# Designing a minibinder against the molybdopterin synthase catalytic subunit

The target was the catalytic subunit of molybdopterin synthase from Actinomycetota, an enzyme that helps build the molybdenum cofactor. The site combined an exposed β-strand, the face of a neighbouring helix and adjoining loops.

Target sequence: MTEVLRATVSDQPLSVEEHAKLVENAAAGAVVTFSGVVRDHDHGRSVRELEYVGHPSAGDVVAEVVSDVLAKFTGVRAVAVSHRVGELAIGDVALAVAVSAEHRAEAFAMCSELVDEVKRRLPVWKRQVFADGTDEWVNCP

Starting binder, 81 residues: DEELFEDDYDMPLTLYDNGERIRLIYDGGYPIEFVITLKFPDDEDDWVIESAYIEGNRLYIVFRDPDGELETLVFNLDNNQ

Modelled complex:
Amino acid sequence: MTEVLRATVSDQPLSVEEHAKLVENAAAGAVVTFSGVVRDHDHGRSVRELEYVGHPSAGDVVAEVVSDVLAKFTGVRAVAVSHRVGELAIGDVALAVAVSAEHRAEAFAMCSELVDEVKRRLPVWKRQVFADGTDEWVNCP
Amino acid sequence: DEELFEDDYDMPLTLYDNGERIRLIYDGGYPIEFVITLKFPDDEDDWVIESAYIEGNRLYIVFRDPDGELETLVFNLDNNQ
């Protein structure tokens, strides 16, 4: 029986540690987390601002992604996923994923698949503004 | 608390192992750093990372279990994020 403790898009700071605690389960033999964390540089260029902009449906899409991926796995006990939107500072978490499962192979594989599918399907885009004033956008899907 | 290991060549992967959890950090040259944490809450946590490496866009982690058997876990990395 798999519990989905969180599947959301949030404009508030994320904590991967909070997601790990949400998925704690007495029957789980392993917990795997993943986080994408904002750095202070990109290919040697200083990053000044990072912003995620999400389509209004993004929350529904992340819930659908979690449901679809769960259908592919057995032995997963609990899952928590959040994607951040809005302006992010250096050190902020853009994506937090936690998976608990009976065995580490299931936890790891589920976590990897969730990250892949969130990045592919979630209607969000990323804008990077560098210290020299140039910016770059990463397309939604 | 945590021990930091780096390979002999320019790999974007850093491994921390403090006996309680294993943390892998992948720096693919984008403004997002990927952090993967593995925690094994029971006595079978005696599993050992035999090796970890990147080939193409995939992270491979090879574990040796208490019976001496190897298991490979694969994480797909996307450098465009």

The binder's third strand paired with target residues Val31 to Arg39, while its fifth and sixth strands covered the target helix from Arg104 to Lys119. All structures and effects on binding described here were computed, and none was measured.

In each step, a script mutated the template, meaning the best design so far, and the variant was compared with it. Only an improvement replaced the template. Mutations always refer to binder residues.

## The paired strand and its flanks

In step 1, Val35→Leu yielded a binder predicted to be looser than the template. Val35 had hydrogen-bonded through its backbone to the target's Ser35, in the middle of the pairing. The variant could not be placed reliably, so its contacts were unknown. Leucine has the same backbone groups, but valine branches at its β-carbon and favours an extended chain, which may have steadied the strand.

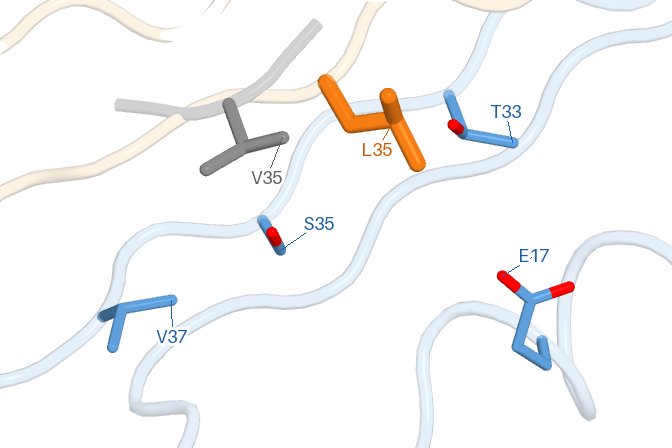
Val35→Leu near target residues Thr33, Ser35 and Val37, with the old side chain gray, the new one orange and the target's residues blue. Only one of the repeated predictions is pictured each time, with dashes for its possible hydrogen bonds; the text goes by what most predictions agree on, which may be fewer bonds.

In step 2, predicted binding by the Asp65→Tyr/Leu73→Asn variant trailed that of the template. Asp65, on the fifth strand, had made no lasting contact, whereas Leu73, on the sixth, had rested against the target's Ala105 and Phe108. No dependable complex emerged. A polar amide suits such a greasy patch poorly, though the tyrosine could also have contributed.

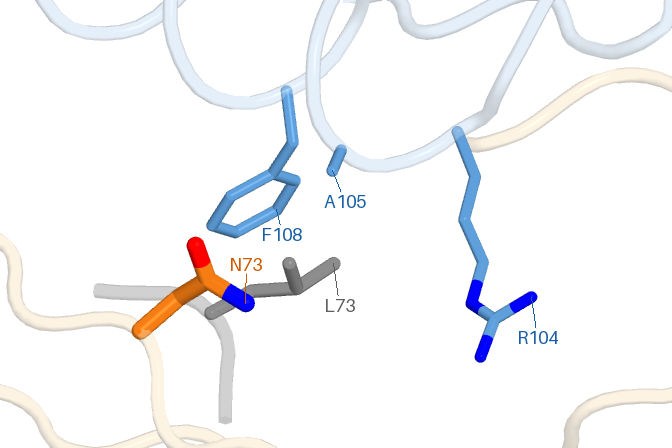
Leu73→Asn, overlaid on the template's pose, with target residues Arg104, Ala105 and Phe108.

With Gly29→Gln/Phe40→Leu, in step 3, affinity was expected to fall sharply. These residues occupied loops at opposite ends of the paired strand: Gly29 had made a backbone hydrogen bond to the target's His43, and Phe40 had lain against the target's Arg104. The variant's position was uncertain. Glycine permits turns that other residues resist, so loop strain was one possible cause, and the lost ring another.

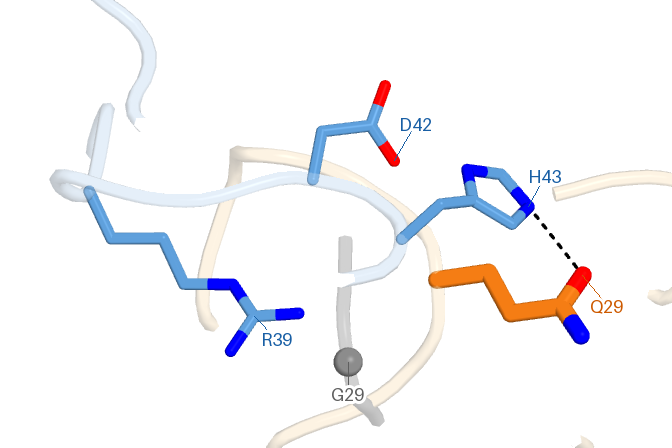
Gly29→Gln beside target residues Arg39, Asp42 and His43.

Step 4 compared Lys39→Gln/Phe63→Glu with the template, and the computed outcome was negative for binding. Lys39 had paired through its backbone with the target's Val31, and Phe63, on the fifth strand, had leaned on the target's Arg104. Glutamate might seem a natural partner for arginine, but the binder's Glu71 already supplied that salt bridge, and the ring may have been more useful. Without a trustworthy pose, this remained an inference.

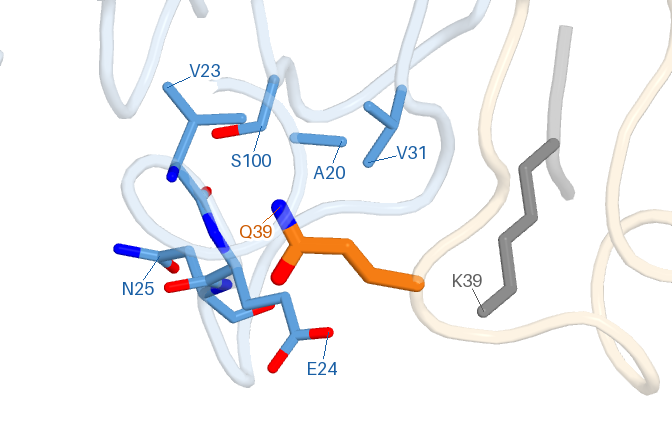
Lys39→Gln, superimposed on the template's pose, near target residues Glu24, Asn25 and Val31.

Once Ile36→Pro/Lys39→Arg was made in step 5, the binder was predicted to grip far more loosely. Ile36 had touched the target's Phe34, next to the backbone pairing that included the binder's Lys39, and the variant found no convincing placement. Arginine kept the positive charge, so proline was the likelier culprit: it lacks an amide hydrogen and distorts β-strands.

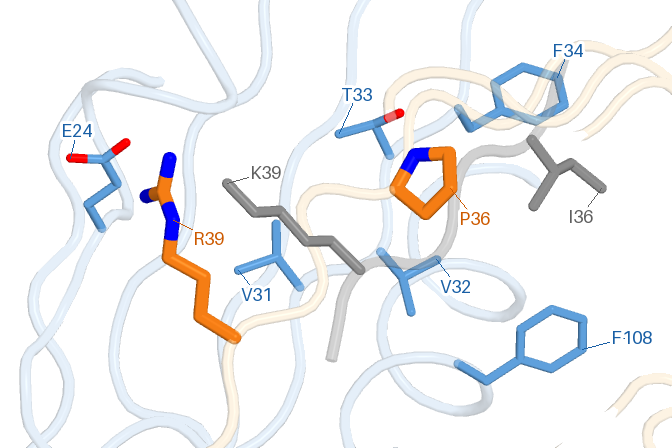
Ile36→Pro/Lys39→Arg, overlaid on the template's pose, with target residues Val31, Val32, Thr33 and Phe34.

In step 6, Ile61→Leu/Leu73→Ile gave a looser binder in the model. Both original side chains had met the target's Phe108, from the fifth and sixth strands respectively, and the new contacts could not be established. Swapping these isomers preserved size and hydrophobicity while moving the branch points, which suggested that shape mattered around that ring.

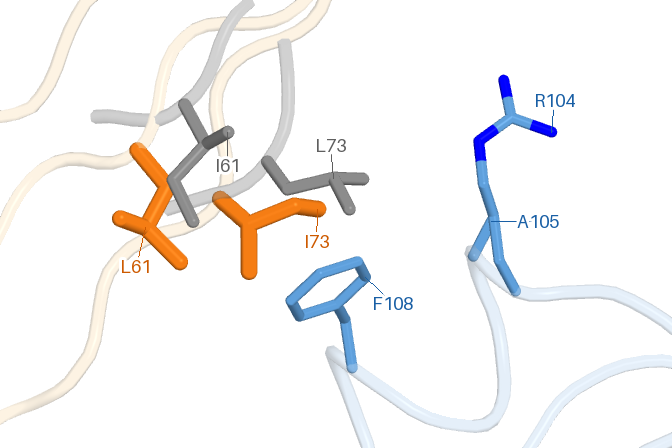
Ile61→Leu/Leu73→Ile around target residues Arg104, Ala105 and Phe108.

## Side chains along the third strand

In step 7, modelled binding by the Ile36→Val variant fell short of the template's. Valine kept the β-branch but was one carbon shorter than the isoleucine that had reached the target's Phe34. Although the variant's pose was unresolved, this lone mutation suggested that the extra carbon helped fill space, either at the interface or within the binder.

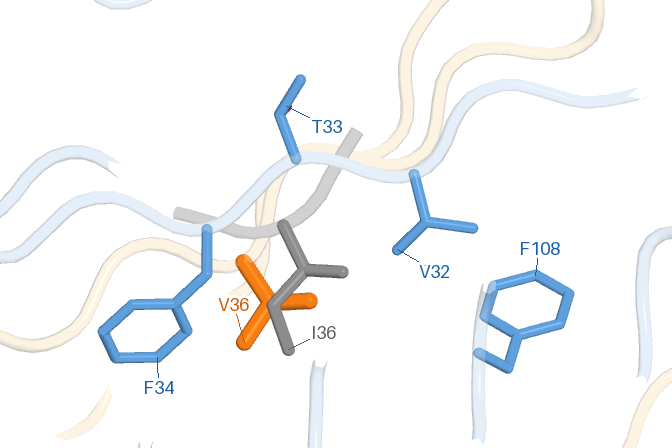
Ile36→Val with target residues Val32, Thr33, Phe34 and Phe108.

With Phe40→Glu/Asn80→Val, in step 8, predicted affinity decreased. Asn80, in the binder's tail, had no regular partner, while Phe40 had covered part of the target's Arg104. As in step 4, an acid replaced a ring beside this arginine and no credible complex resulted. Opposite charge apparently did not guarantee a gain, although the valine's effect could not be separated.

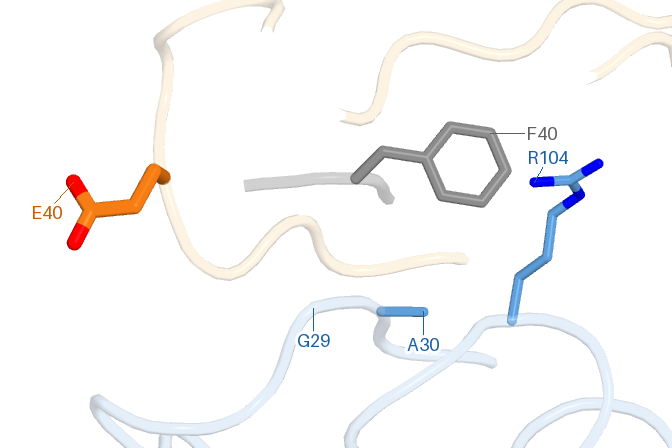
Phe40→Glu, placed on the template's pose, near target residues Gly29, Ala30 and Arg104.

Step 9 set Thr37→Ala against the template, with an unfavourable result for computed binding. Thr37 had been a rung of the backbone ladder, opposite the target's Thr33, and the alanine variant could not be positioned with confidence. Alanine is smaller and a poorer strand former, so the loss of bulk and β-branching plausibly loosened the pairing.

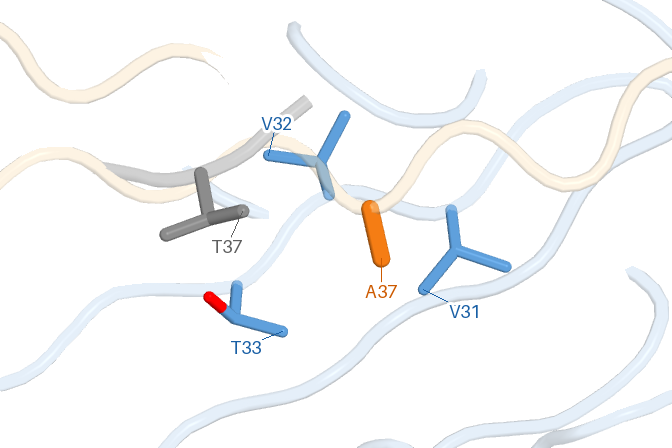
Thr37→Ala, overlaid on the template's pose, opposite target residues Val31, Val32 and Thr33.

After Ile32→Asn/Thr37→Gln in step 10, the expected grip was weaker than the template's. Ile32 had nestled against the target's Gly36, Val37 and Val38, a nonpolar surface offering little to an amide side chain. Glutamine also removed the β-branch opposite the target's Thr33. Either change could have accounted for the loss, and the variant's contacts remained undetermined.

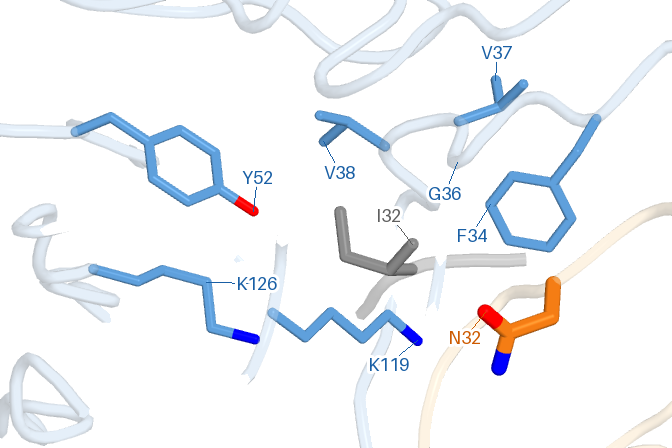
Ile32→Asn, superimposed on the template's pose, with target residues Gly36, Val37 and Val38.

In step 11, Leu38→Asn produced a binder predicted to be much looser. Leu38 had bridged the two main parts of the site, touching the target's Val32 on the strand and Phe108 on the helix. The variant had no reliable docking arrangement. Asparagine is roughly leucine-shaped but polar, so the likely cost was burying an amide without hydrogen-bond partners.

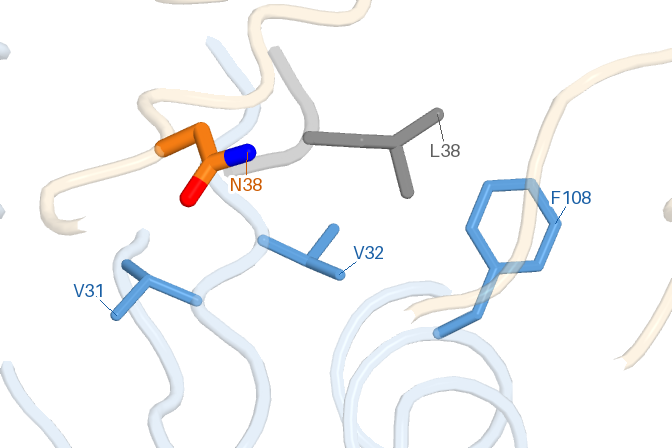
Leu38→Asn, overlaid on the template's pose, among target residues Val31, Val32 and Phe108.

## The helical face

In step 12, computed binding by the Phe40→Tyr/Leu73→Trp variant lagged behind the template's. Tyrosine added a hydroxyl to the ring beside the target's Arg104, while tryptophan put a bulky indole where leucine had met the target's Ala105 and Phe108. Crowding was plausible, though no secure pose confirmed it. Polar, isomeric and larger replacements for Leu73 had now all appeared in weaker designs, always alongside another mutation.

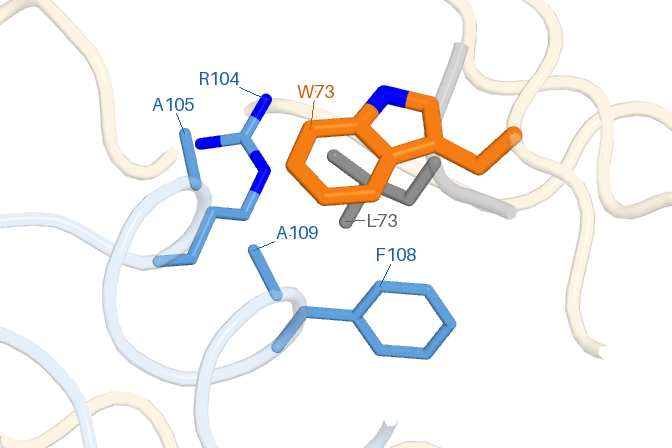
Leu73→Trp facing target residues Arg104, Ala105, Phe108 and Ala109.

With Gly29→Ser/Phe75→Thr, in step 13, affinity was predicted to drop steeply. Phe75, on the sixth strand, had filled a hydrophobic hollow lined by the target's Phe34, Phe108, Cys111, Ser112 and Val115. Threonine was probably too small and polar for it. However, the variant's placement was doubtful, and it also lost the loop glycine near the target's His43, as in step 3.

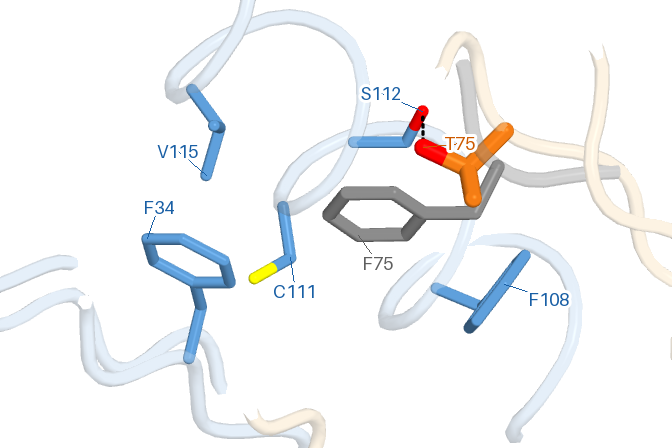
Phe75→Thr with target residues Phe34, Phe108, Cys111, Ser112 and Val115.

## Across the strand and helix

Step 14 tested Glu33→Gln/Val74→Ala, and the computed outcome was positive for binding. Gln33 kept the backbone pairing with the target's Val37 and newly rested against the target's Arg39. Glu33 had formed no salt bridge there, so a neutral side chain may have settled more easily beside that arginine, which already paired with the binder's Asp27. Val74 had grazed the target's Phe108 and Ser112, and alanine grazed only the former. Neither mutation was tested alone, and both entered the template.

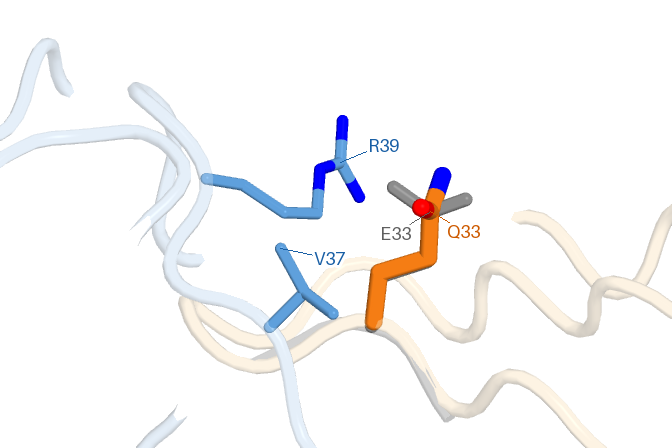
Glu33→Gln beside target residues Val37 and Arg39.

Once Ile36→Lys/Phe75→Leu was made in step 15, the modelled grip was far weaker than the new template's. Ile36 had only brushed the target's Val32, Thr33 and Phe34 in that design, but lysine brought a charge to a largely nonpolar spot. Leucine offered less surface than Phe75 to the hollow between the target's strand and helix. Both changes could have hurt, and no well-defined complex distinguished them.

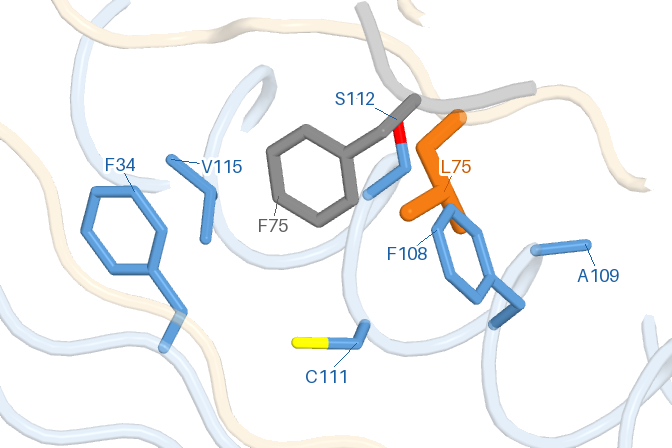
Phe75→Leu, laid over the template's pose, with target residues Phe34, Phe108, Cys111 and Val115.

In step 16, Lys39→Glu yielded a binder predicted to be tighter, and it became the template. Glutamate kept the same backbone pairing with the target's Val31 and formed no salt bridge. Elsewhere, the binder's Asp27 gained a backbone hydrogen bond to the target's Arg39, the binder's Pro41 met the target's Val31, and the binder's Trp47 left the target's Arg104. The gain belonged to this single mutation, but the local contacts did not explain it.

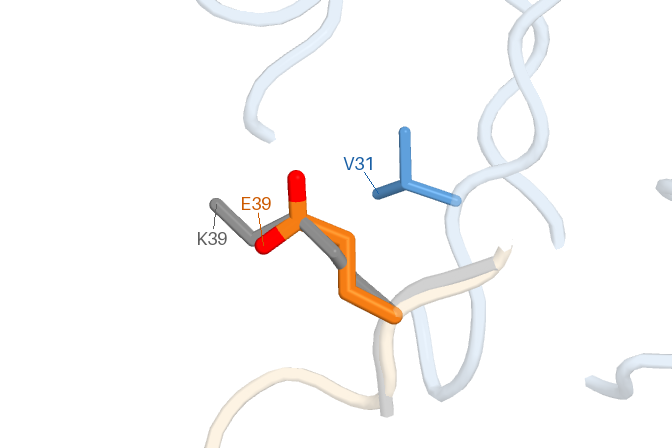
Lys39→Glu opposite the target's Val31.

In step 17, predicted binding by the Thr37→Ile/Trp47→Lys variant surpassed that of the template, and both mutations were carried forward. Ile37 retained the backbone pairing with the target's Thr33 but gave up a side-chain hydrogen bond that threonine had made to it in the template. Together with steps 9 and 10, this suggested that β-branching mattered more than the hydroxyl. Lys47, replacing a loop tryptophan that no longer made steady contact, just reached the target's Arg104, while the binder's Pro41 lost the target's Val31. The credit could not be divided.

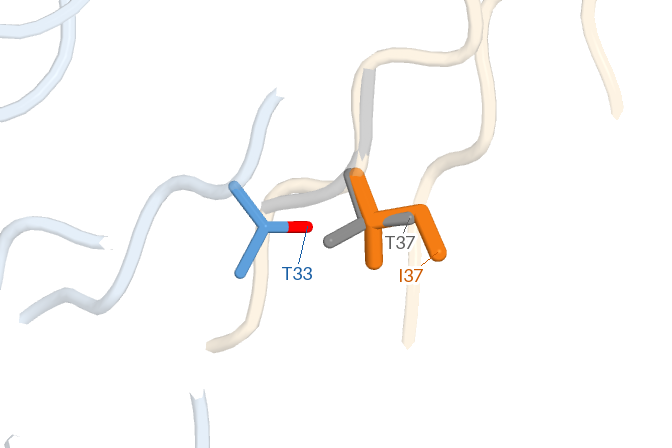
Thr37→Ile opposite the target's Thr33.

With Pro31→Ser/Phe40→Tyr, in step 18, affinity was expected to stay about the same, so the template stood. Ser31, in the loop before the paired strand, kept the backbone bond to the target's Arg39. It traded proline's packing against the target's Val47, Leu50 and Gln128 for contact with Asp42 and hydrogen bonds to Lys126 and Gln128 of the target. Tyr40 lost phenylalanine's contacts with the target's Ala30 and Arg104, and the binder's Leu38 shifted from the target's Phe108 to that arginine. Gains and losses may have cancelled.

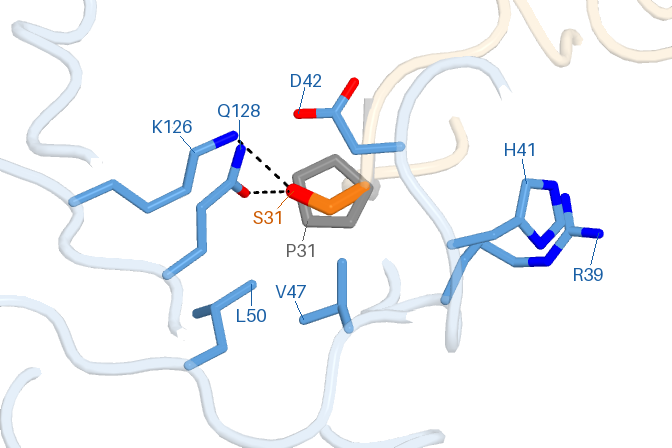
Pro31→Ser among target residues Arg39, Asp42, Val47, Leu50, Lys126 and Gln128.

## What the target wants

The best design carried Glu33→Gln/Thr37→Ile/Lys39→Glu/Trp47→Lys/Val74→Ala. It was predicted to bind far better than the starting design, with a confidently modelled interface.

Final binder: DEELFEDDYDMPLTLYDNGERIRLIYDGGYPIQFVIILEFPDDEDDKVIESAYIEGNRLYIVFRDPDGELETLAFNLDNNQ

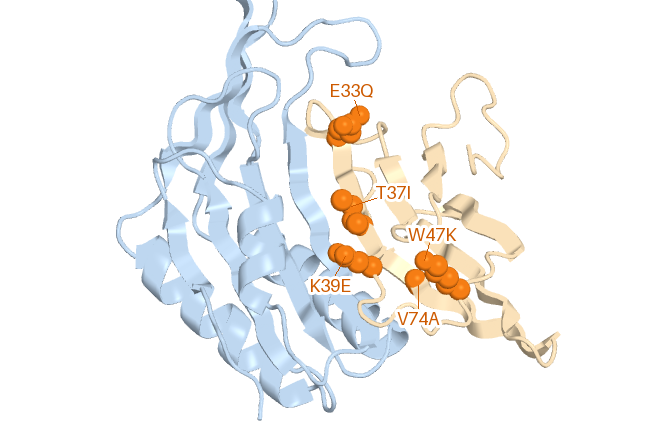
The final complex, with the target pale blue, the binder pale orange and side chains that differ from the start as orange spheres.

The predictions favoured an unbroken strand pairing, with binder positions 31, 33, 35, 37 and 39 bonded to the backbone of the target's Arg39, Val37, Ser35, Thr33 and Val31. On the binder, they preferred β-branched residues at 35 and 37, isoleucine at 36 and glutamate at 39, with glutamine at 33 supported only as part of a pair.

They also favoured well-fitted hydrophobic side chains: the binder's Leu38, Ile61, Leu73 and Phe75 around the target's Phe108, and its Ile32 against the target's strand. Among these, only Leu38 was tested alone. The target's Arg104 was flanked by the binder's Phe40 and Phe63, with Glu71 supplying a salt bridge, and the binder's Asp27 likewise paired with the target's Arg39.

The changes to avoid, by these predictions, were proline within the paired strand, polar or charged groups on the hydrophobic face, smaller residues at binder position 75 and, less certainly, replacement of the binder's Gly29.